Scientist: The target is an SRPBCC domain-containing protein from unclassified Paraflavitalea.

Target sequence: MTSSPVIIETKLNAPAEAVWSAITDKDKMKQWYFEVPEFKLEVGFEFKYIGEDQGKKYPTSCKILDVVPGRKLVHTWSFDEFPHETIVTFELFPQGDQTLLRLTHEGLDKMPAQYPASVSANSHREGWTQILGTFLKEYLAKQPA

Starting minibinder: SKEPMTPFAAMVAAKMFEILRAARRRGLGAMSPERYERYERPMREFLSRYMTDEEIDARLAEQ

The predicted pose of the binder on its target:
């Protein structure tokens, strides 16, 4: 079902503190995720995720809406090329020495119909599954305790 | 027939190629069946929405 928010849950073999650092530290995000030239964990702070493929950059504009330290990060998400404000929420649920991560991406179902299908909910679900279930999971497995 | 490359897809694809090229270097150009099923097959399923197998193979052969 692709008409509701995208929700991805993945269990990570790392404590919540390590997961939190991985999603809020720009030097760590560059390793497993996307480059963020400047990042401050403050409500109202505006930043960009910058993807790059074969020399072309793909900026995504974001603004932090809410922070519960160690637990929850909410920010907007709008591709510069295909403007449409959506909302990404990261939630961390500590489970001993492991963490359940939930990502929720809202607003994709209202994407303008003329935009490519790859900015739709289905494409984001597939991409988020790999980002969280493979890229982040493998990054955390390689970090010292 | 292939979907156009978009910002999200390009961001994800670039990282997939980084991971797959590194994995192939460790296996001298091929992965064990277990690592293929864990990494390459699901990543090819994603990539095939945007590019042909020939294009994927060409990207994997870079560097």
């Amino acid at each position: 079902m692709t008409s509701s928010p995208v929700i991805i849950e993945t269990k990570l073999n790392a404590p919540a503190e390590a997961v939190w650092s991985a999603i809020t530290d720009k030097d760590k995000m560059k390793q497993w995720y996307f480059e963020v030239p400047e990042f401050k964990l403050e409500v109202g702070f505006e930043f960009k995720y910058i993807g790059e493929d074969q020399g072309k950059k793909y900026p995504t504009s974001c603004k932090i809406l809410d922070v519960v330290p160690g637990r929850k990060l909410v920010h907007t998400w709008s591709f510069d090329e295909f403007p449409h404000e959506t909302i990404v929420t990261f939630e961390l649920f500590p489970q001993g020495d492991q963490t359940l991560l939930r990502l929720t991406h809202e607003g994709l179902d209202k994407m303008p119909a003329q935009y490519p299908a790859s900015v739709s909910a289905n494409s984001h679900r597939e991409g988020w599954t790999q980002i969280l279930g493979t890229f982040l999971k493998e990054y955390l497995a390689k970090q010292p305790a | 027939s292939k979907e156009p490359m978009t910002p999200f897809a390009a961001m994800v694809a670039a990282k997939m190629f980084e991971i797959l090229r590194a994995a192939r270097r460790r296996g001298l150009g091929a992965m064990s069946p277990e690592r293929y099923e864990r990494y390459e097959r699901p990543m090819r399923e994603f990539l095939s929405r945007y590019m042909t197998d020939e294009e994927i193979d060409a990207r994997l052969a870079e560097q």

Colleague: Every structure here is predicted, and every binding outcome is computed from those structures rather than measured.

Scientist: What does the binder edit F8R do?

Colleague: It is predicted to be severely damaging. Phe8, in the binder's first helix, nestles among the target's Trp77, Phe79, His124, Gly127, Trp128 and Ile131. With arginine, the binder has no reliable placement, probably because this largely aromatic pocket offers little to compensate a buried charge.

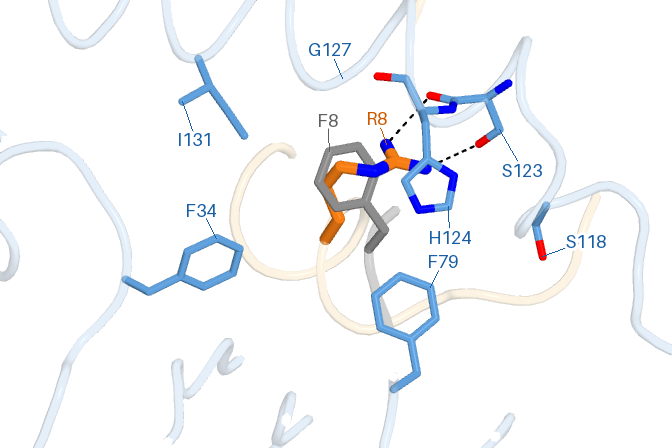
F8R, with the old side chain gray, the new one orange and target residues, including Phe79, His124 and Ile131, blue. Only one of the repeated predictions is pictured each time, with dashes for its possible hydrogen bonds; the description keeps to bonds found in a majority of the models.

Scientist: What about Y39L, in the second helix?

Colleague: That is predicted to boost binding, and this design becomes the incumbent. The tyrosine touches target Thr134 and hydrogen-bonds to Glu138, while leucine simply rests against Glu138. Elsewhere, binder Lys15 gains contacts with target Trp32 and the Lys30 backbone, and binder Met43 reaches target Phe135. The smaller side chain may let the helices settle better.

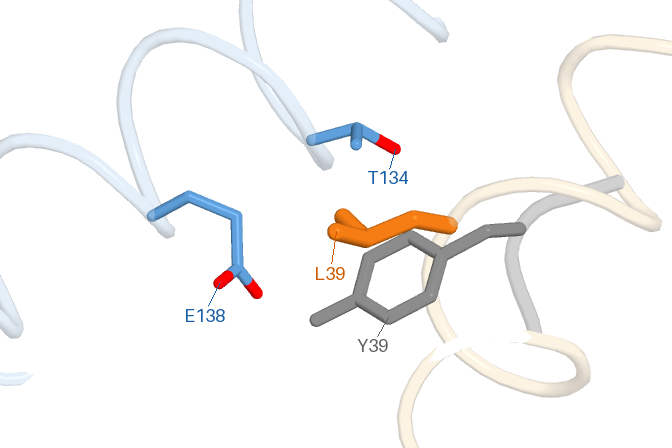
Y39L beside target Thr134 and Glu138.

Scientist: With Leu39 carried forward, how does F8Y fare?

Colleague: It is predicted to diminish binding. Tyrosine occupies the same target pocket and hydrogen-bonds to the backbone of His124 and Trp128, but loses Ile131. Binder Leu39 also leaves target Glu138. The new bonds may not repay the cost of taking a hydroxyl out of water.

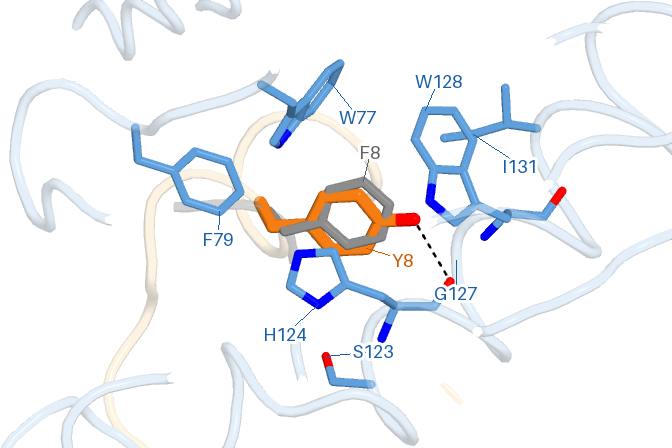
F8Y among target Trp77, Phe79, His124, Trp128 and Ile131.

Scientist: And V12M, in the first helix?

Colleague: This edit is predicted to diminish binding sharply. Methionine touches the same target residues as valine: Gly127, Ile131 and Phe135. The contacts don't explain the loss, though a longer side chain may fit awkwardly in this particular design.

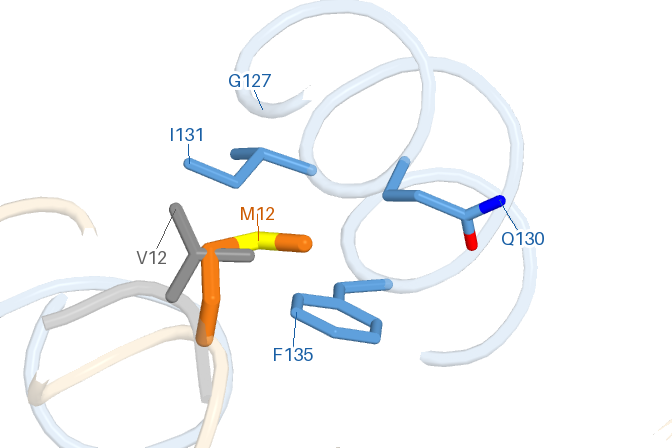
V12M near target Gly127, Ile131 and Phe135.

Scientist: What happens with E62R, near the binder's C-terminus?

Colleague: It is predicted to be tolerated, with binding essentially unchanged, so the incumbent stays. Either side chain only grazes target Gln54, which suggests that charge matters little at this loop position.

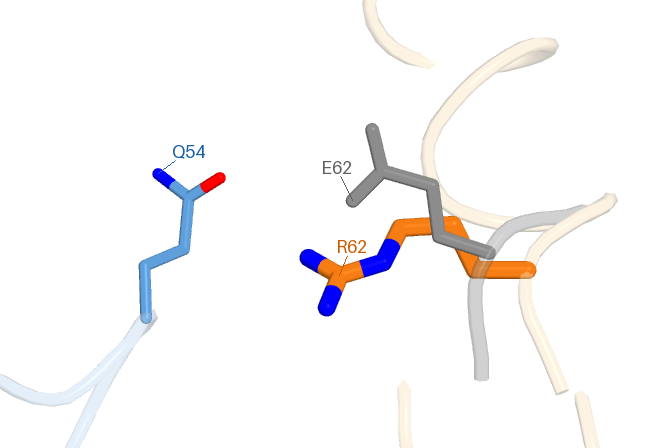
E62R beside target Gln54.

Scientist: How about R26V?

Colleague: Predicted binding stays level, and the edit is not kept. Arg26, in the binder's first helix, lies near the like charge of target Lys142, whereas valine has no lasting target contact. Binder Tyr50 also loses its hydrogen bond to target Ser123, so any relief of repulsion may be small or offset.

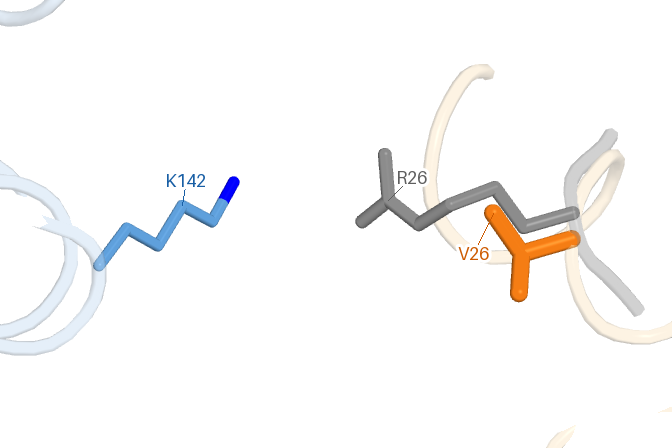
R26V near target Lys142.

Scientist: Suppose V12M comes together with A14V.

Colleague: The pair is predicted to be highly damaging. Binder Met12 trades target Ile131 for Gln130, while binder Val14 touches target Asp53 as alanine does. The binder's Pro7, Phe8 and Met11 lose the target's Phe82, Phe79 and Gly51, respectively, despite gains nearer the binder's N-terminus. V12M alone already fares badly, so the role of A14V is unclear.

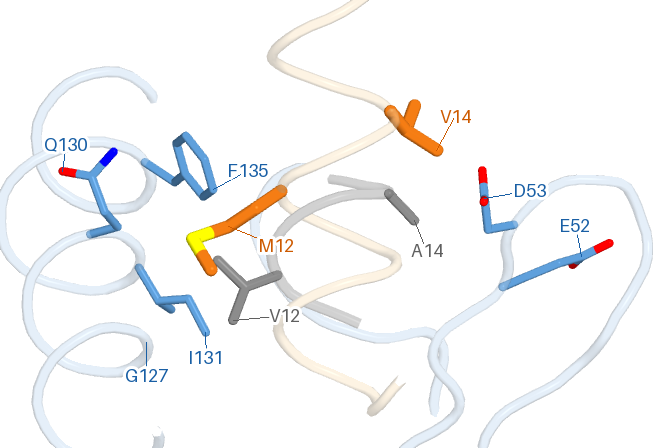
V12M and A14V with target Asp53, Gly127, Gln130 and Phe135.

Scientist: What does M11F do?

Colleague: It is predicted to be damaging. Methionine lies against the target's Phe34, Gly51 and Tyr58, and phenylalanine gives up Tyr58 for Tyr33 and Ile131. One helical turn away, binder Lys15 loses its hydrogen bonds to the backbone of target Lys30 and Gln31. A rigid ring may fit here only by disturbing its neighbours.

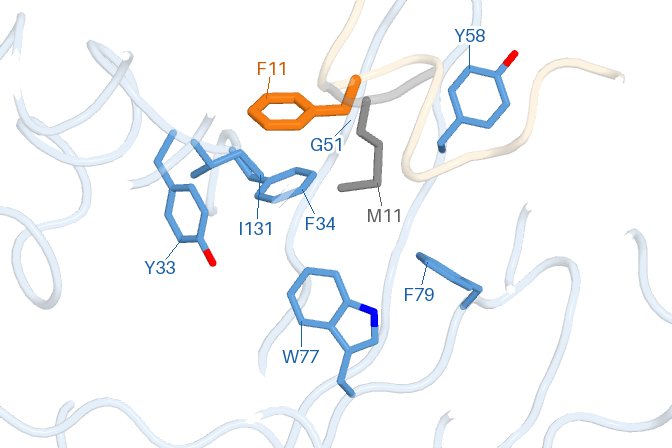
M11F among target Tyr33, Phe34, Gly51, Tyr58 and Ile131.

Scientist: And the design combining F8Y with A10Y?

Colleague: That combination is predicted to diminish binding greatly. Binder Tyr8 again bonds to the backbone of target His124 and Trp128. Binder Tyr10 keeps alanine's contact with target Tyr58 and adds Asp53, while binder Tyr50 loses its bond to target Ser123. The drop exceeds that for F8Y alone, suggesting that bulk at position 10 adds a cost in this pairing.

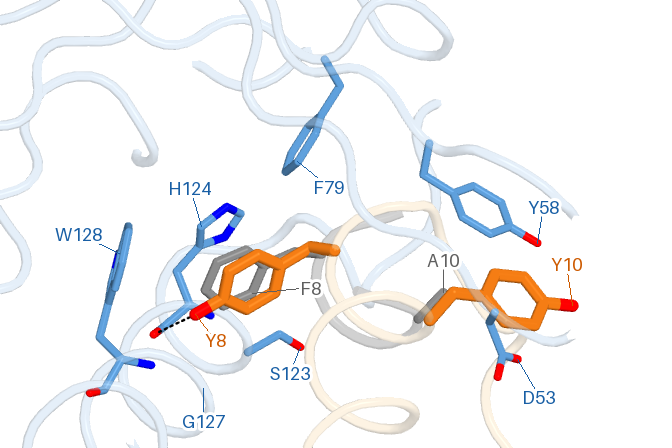
F8Y and A10Y with target Asp53, Tyr58, His124 and Trp128.

Scientist: What comes of V12A?

Colleague: It is predicted to be very damaging. Valine covers target Gly127, Ile131 and Phe135, but alanine only brushes Phe135. A lone methyl probably leaves this hydrophobic patch underfilled.

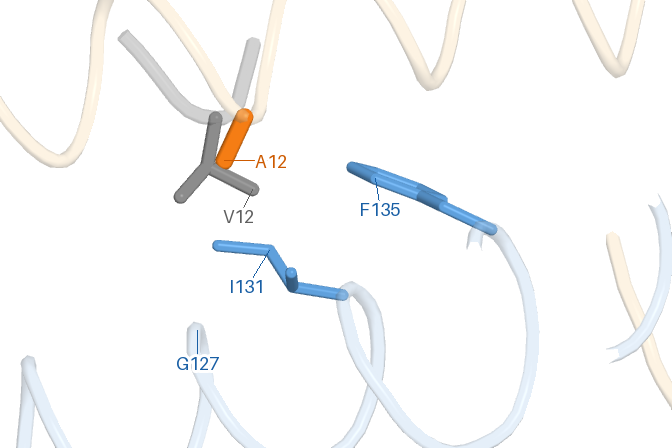
V12A facing target Gly127, Ile131 and Phe135.

Scientist: How does K15H fare?

Colleague: The edit is predicted to diminish binding steeply. Histidine keeps lysine's contacts with target Trp32 and Phe135, but bonds to the backbone of Tyr33 instead of Lys30 and Gln31. Binder Met11 also loses target Gly51 and Tyr58. Lysine's long reach and terminal amine may suit those backbone carbonyls better than a short ring does.

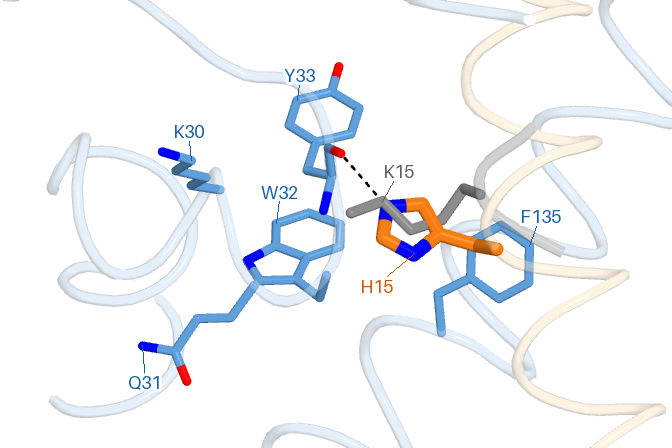
K15H with target Lys30, Gln31, Trp32, Tyr33 and Phe135.

Scientist: What about F46L, in the second helix?

Colleague: It is predicted to be damaging. Phenylalanine spans target Glu126 and Gly127, while leucine reaches only Glu126. Glycine leaves an open spot on the target's helix, which a broad ring probably covers better.

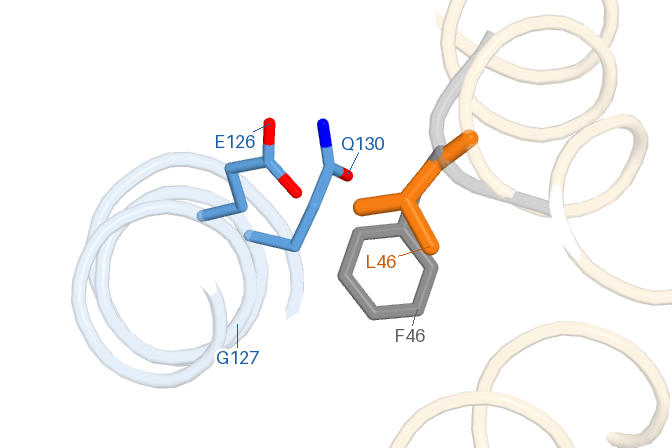
F46L beside target Glu126, Gly127 and Gln130.

Scientist: And P7G, just before the first helix?

Colleague: This one is predicted to be advantageous and joins Y39L in the incumbent. Proline sits against target Tyr58, Phe79 and Phe82, whereas glycine makes only glancing contacts. However, the backbones of binder Thr6 and Ala9 now hydrogen-bond to target Ser118, and Thr6 picks up target Phe82. A freer backbone plausibly lets the loop make these bonds.

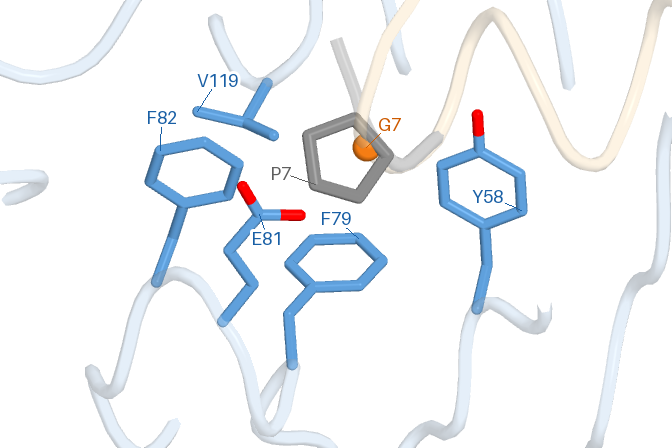
P7G near target Tyr58, Phe79, Phe82 and Val119.

Scientist: On that incumbent, what do V12M and P42A do together?

Colleague: They are predicted to boost binding, and both are carried forward. Compared with valine, binder Met12 leaves target Phe135 and reaches Phe34 and Trp128, keeping Gly127 and Ile131. In the binder's second helix, Ala42 rests on target Gln130 and Thr134, where proline only skims Gln130. Methionine fares badly in the earlier designs, so Gly7, Ala42 or both may help the binder accommodate it. Neither new edit can be credited alone.

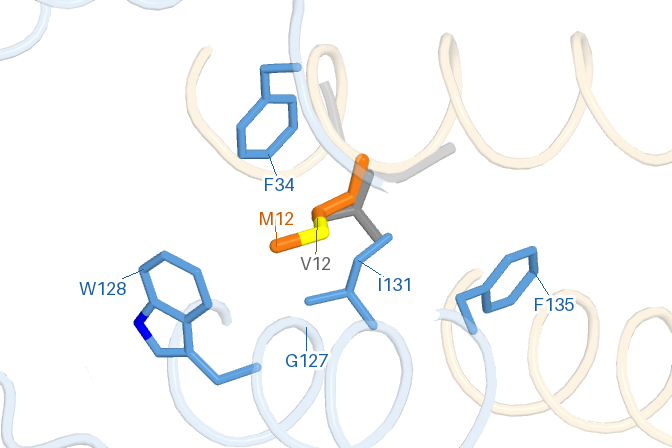
V12M among target Phe34, Gly127, Trp128, Ile131 and Phe135.

Scientist: What about L39E with E62L?

Colleague: Together they are predicted to be severely damaging. Binder Leu39 now touches target Thr134, Phe135 and Glu138, and glutamate keeps only Thr134. Binder Met12 also loses target Phe34 and Trp128, while E62L removes just a faint contact with target Gln54. An acid near Glu138 is the likelier cause, though this design doesn't isolate it.

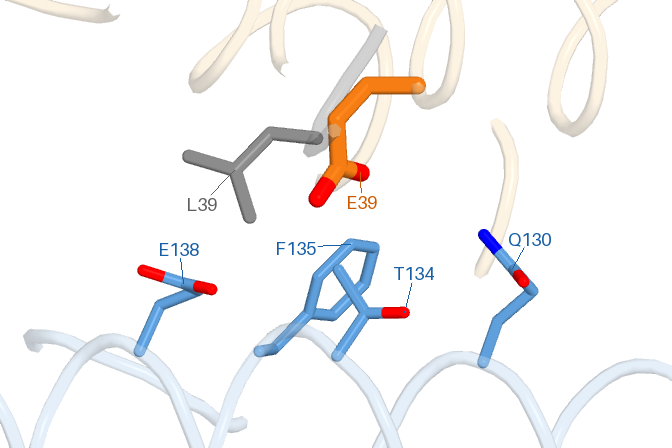
L39E near target Thr134, Phe135 and Glu138.

Scientist: Suppose M12V and L39Y restore two starting residues.

Colleague: That is predicted to diminish binding substantially. Binder Val12 returns to target Phe135, giving up Phe34 and Trp128, while binder Tyr39 touches the same residues as leucine. The binder's Met11 and Ile19 lose target Tyr49 and Trp32, respectively. The edits can't be separated, but the preferred residue at position 12 seems to depend on its surroundings.

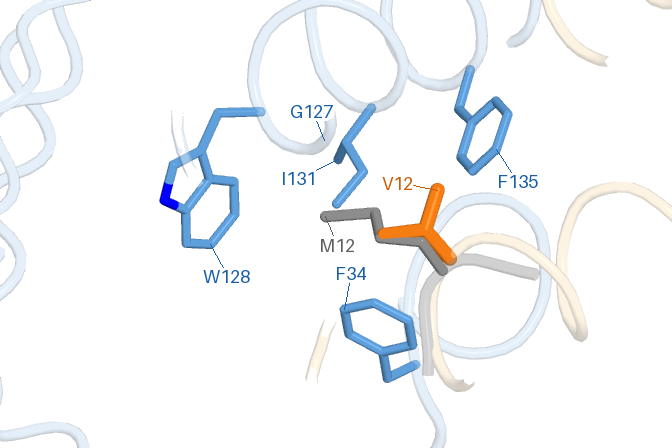
M12V with target Phe34, Trp128, Ile131 and Phe135.

Scientist: How do A10L and Y50W fare?

Colleague: This pair is predicted to be strongly damaging. Binder Leu10 adds target Asp53 to alanine's Tyr58 contact, while binder Met11 loses Tyr58. Tyr50, in a binder loop, touches target Ser118 and hydrogen-bonds to Ser123, and tryptophan swaps those roles. Either larger side chain could be crowding the interface.

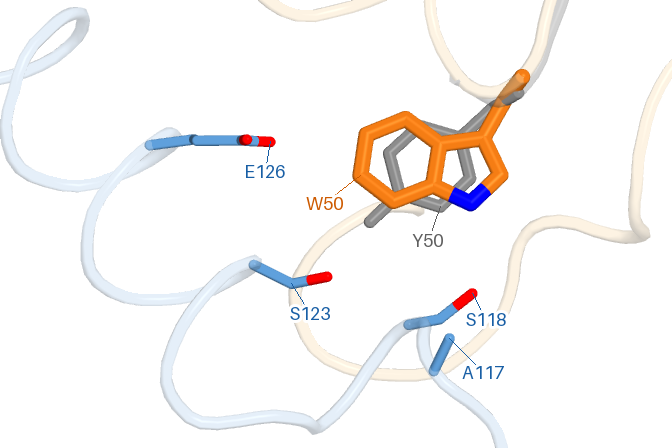
Y50W beside target Ala117, Ser118, Ser123 and Glu126.

Scientist: And M12I with R35E?

Colleague: They are predicted to be tolerated, with no clear change, so the incumbent stands. Binder Ile12 keeps target Phe34, Gly127 and Ile131 but loses Trp128. In the binder's second helix, Arg35 forms a salt bridge with target Glu138. Glutamate pairs with target Lys142 instead, while sitting near the like charge of Glu138. Each edit may be neutral, or their effects may cancel.

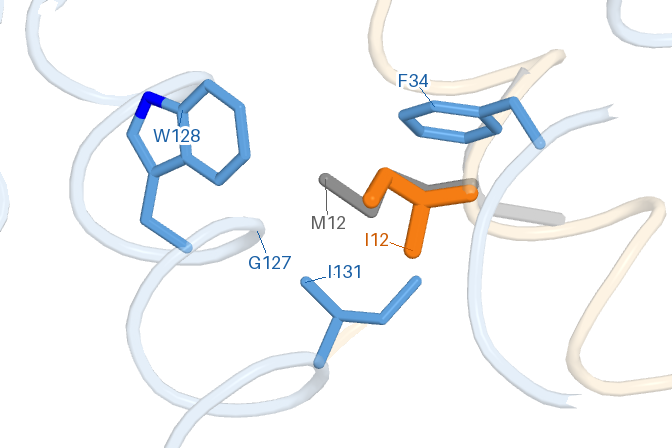
M12I among target Phe34, Gly127, Trp128 and Ile131.

Scientist: What does R38E do?

Colleague: It is predicted to diminish binding. Binder Arg38 forms a salt bridge with target Glu138, whereas glutamate merely grazes Thr134. Binder Glu45 also loses its hydrogen bond to target Gln130. Unlike at position 35, the reversed charge finds no new partner, which may explain the cost.

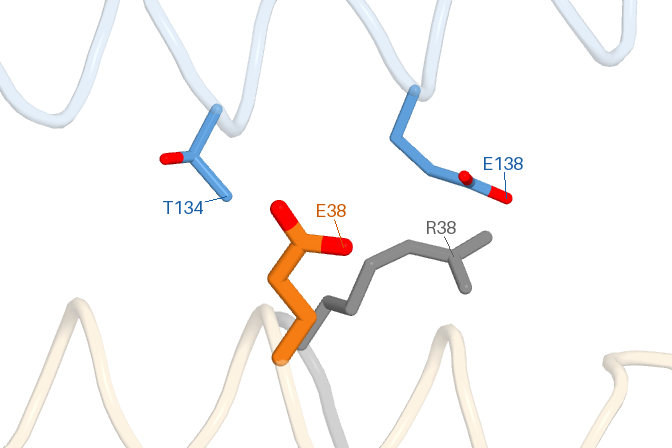
R38E near target Thr134 and Glu138.

Scientist: Which design is best overall?

Colleague: The one carrying P7G, V12M, Y39L and P42A. Its interface is modelled with confidence, and it is predicted to bind far better than the starting design.

Final sequence: SKEPMTGFAAMMAAKMFEILRAARRRGLGAMSPERYERLERAMREFLSRYMTDEEIDARLAEQ

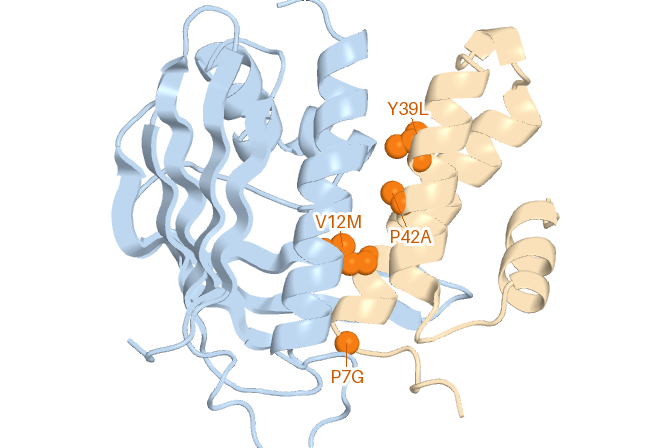
The final complex, with the target pale blue, the binder pale orange and the side chains that differ from the start as orange spheres.

Scientist: So what does this target want from a binder?

Colleague: The predictions favor a closely fitted hydrophobic face on the binder's first helix. Phe8 fills the target pocket lined by Trp77, Phe79 and Trp128, and flexible Met11 lies against target Phe34 and Tyr58. Position 12 needs a nonpolar side chain larger than alanine: valine in the early designs, methionine once Gly7 and Ala42 are present, or isoleucine, which is tolerated alongside R35E.

Around that core, they favor binder Lys15 reaching the backbone of target Lys30, and glycine at position 7, with the nearby backbone bonded to target Ser118. On the binder's second helix, they favor leucine at 39, phenylalanine at 46 over target Gly127, and arginine at 38 opposite target Glu138.

They argue against a charge or hydroxyl at binder position 8, phenylalanine at 11, histidine at 15 and an acid at 38. Bulk at 10 or 50 and an acid at 39 also look unfavorable, though that evidence comes only from paired edits.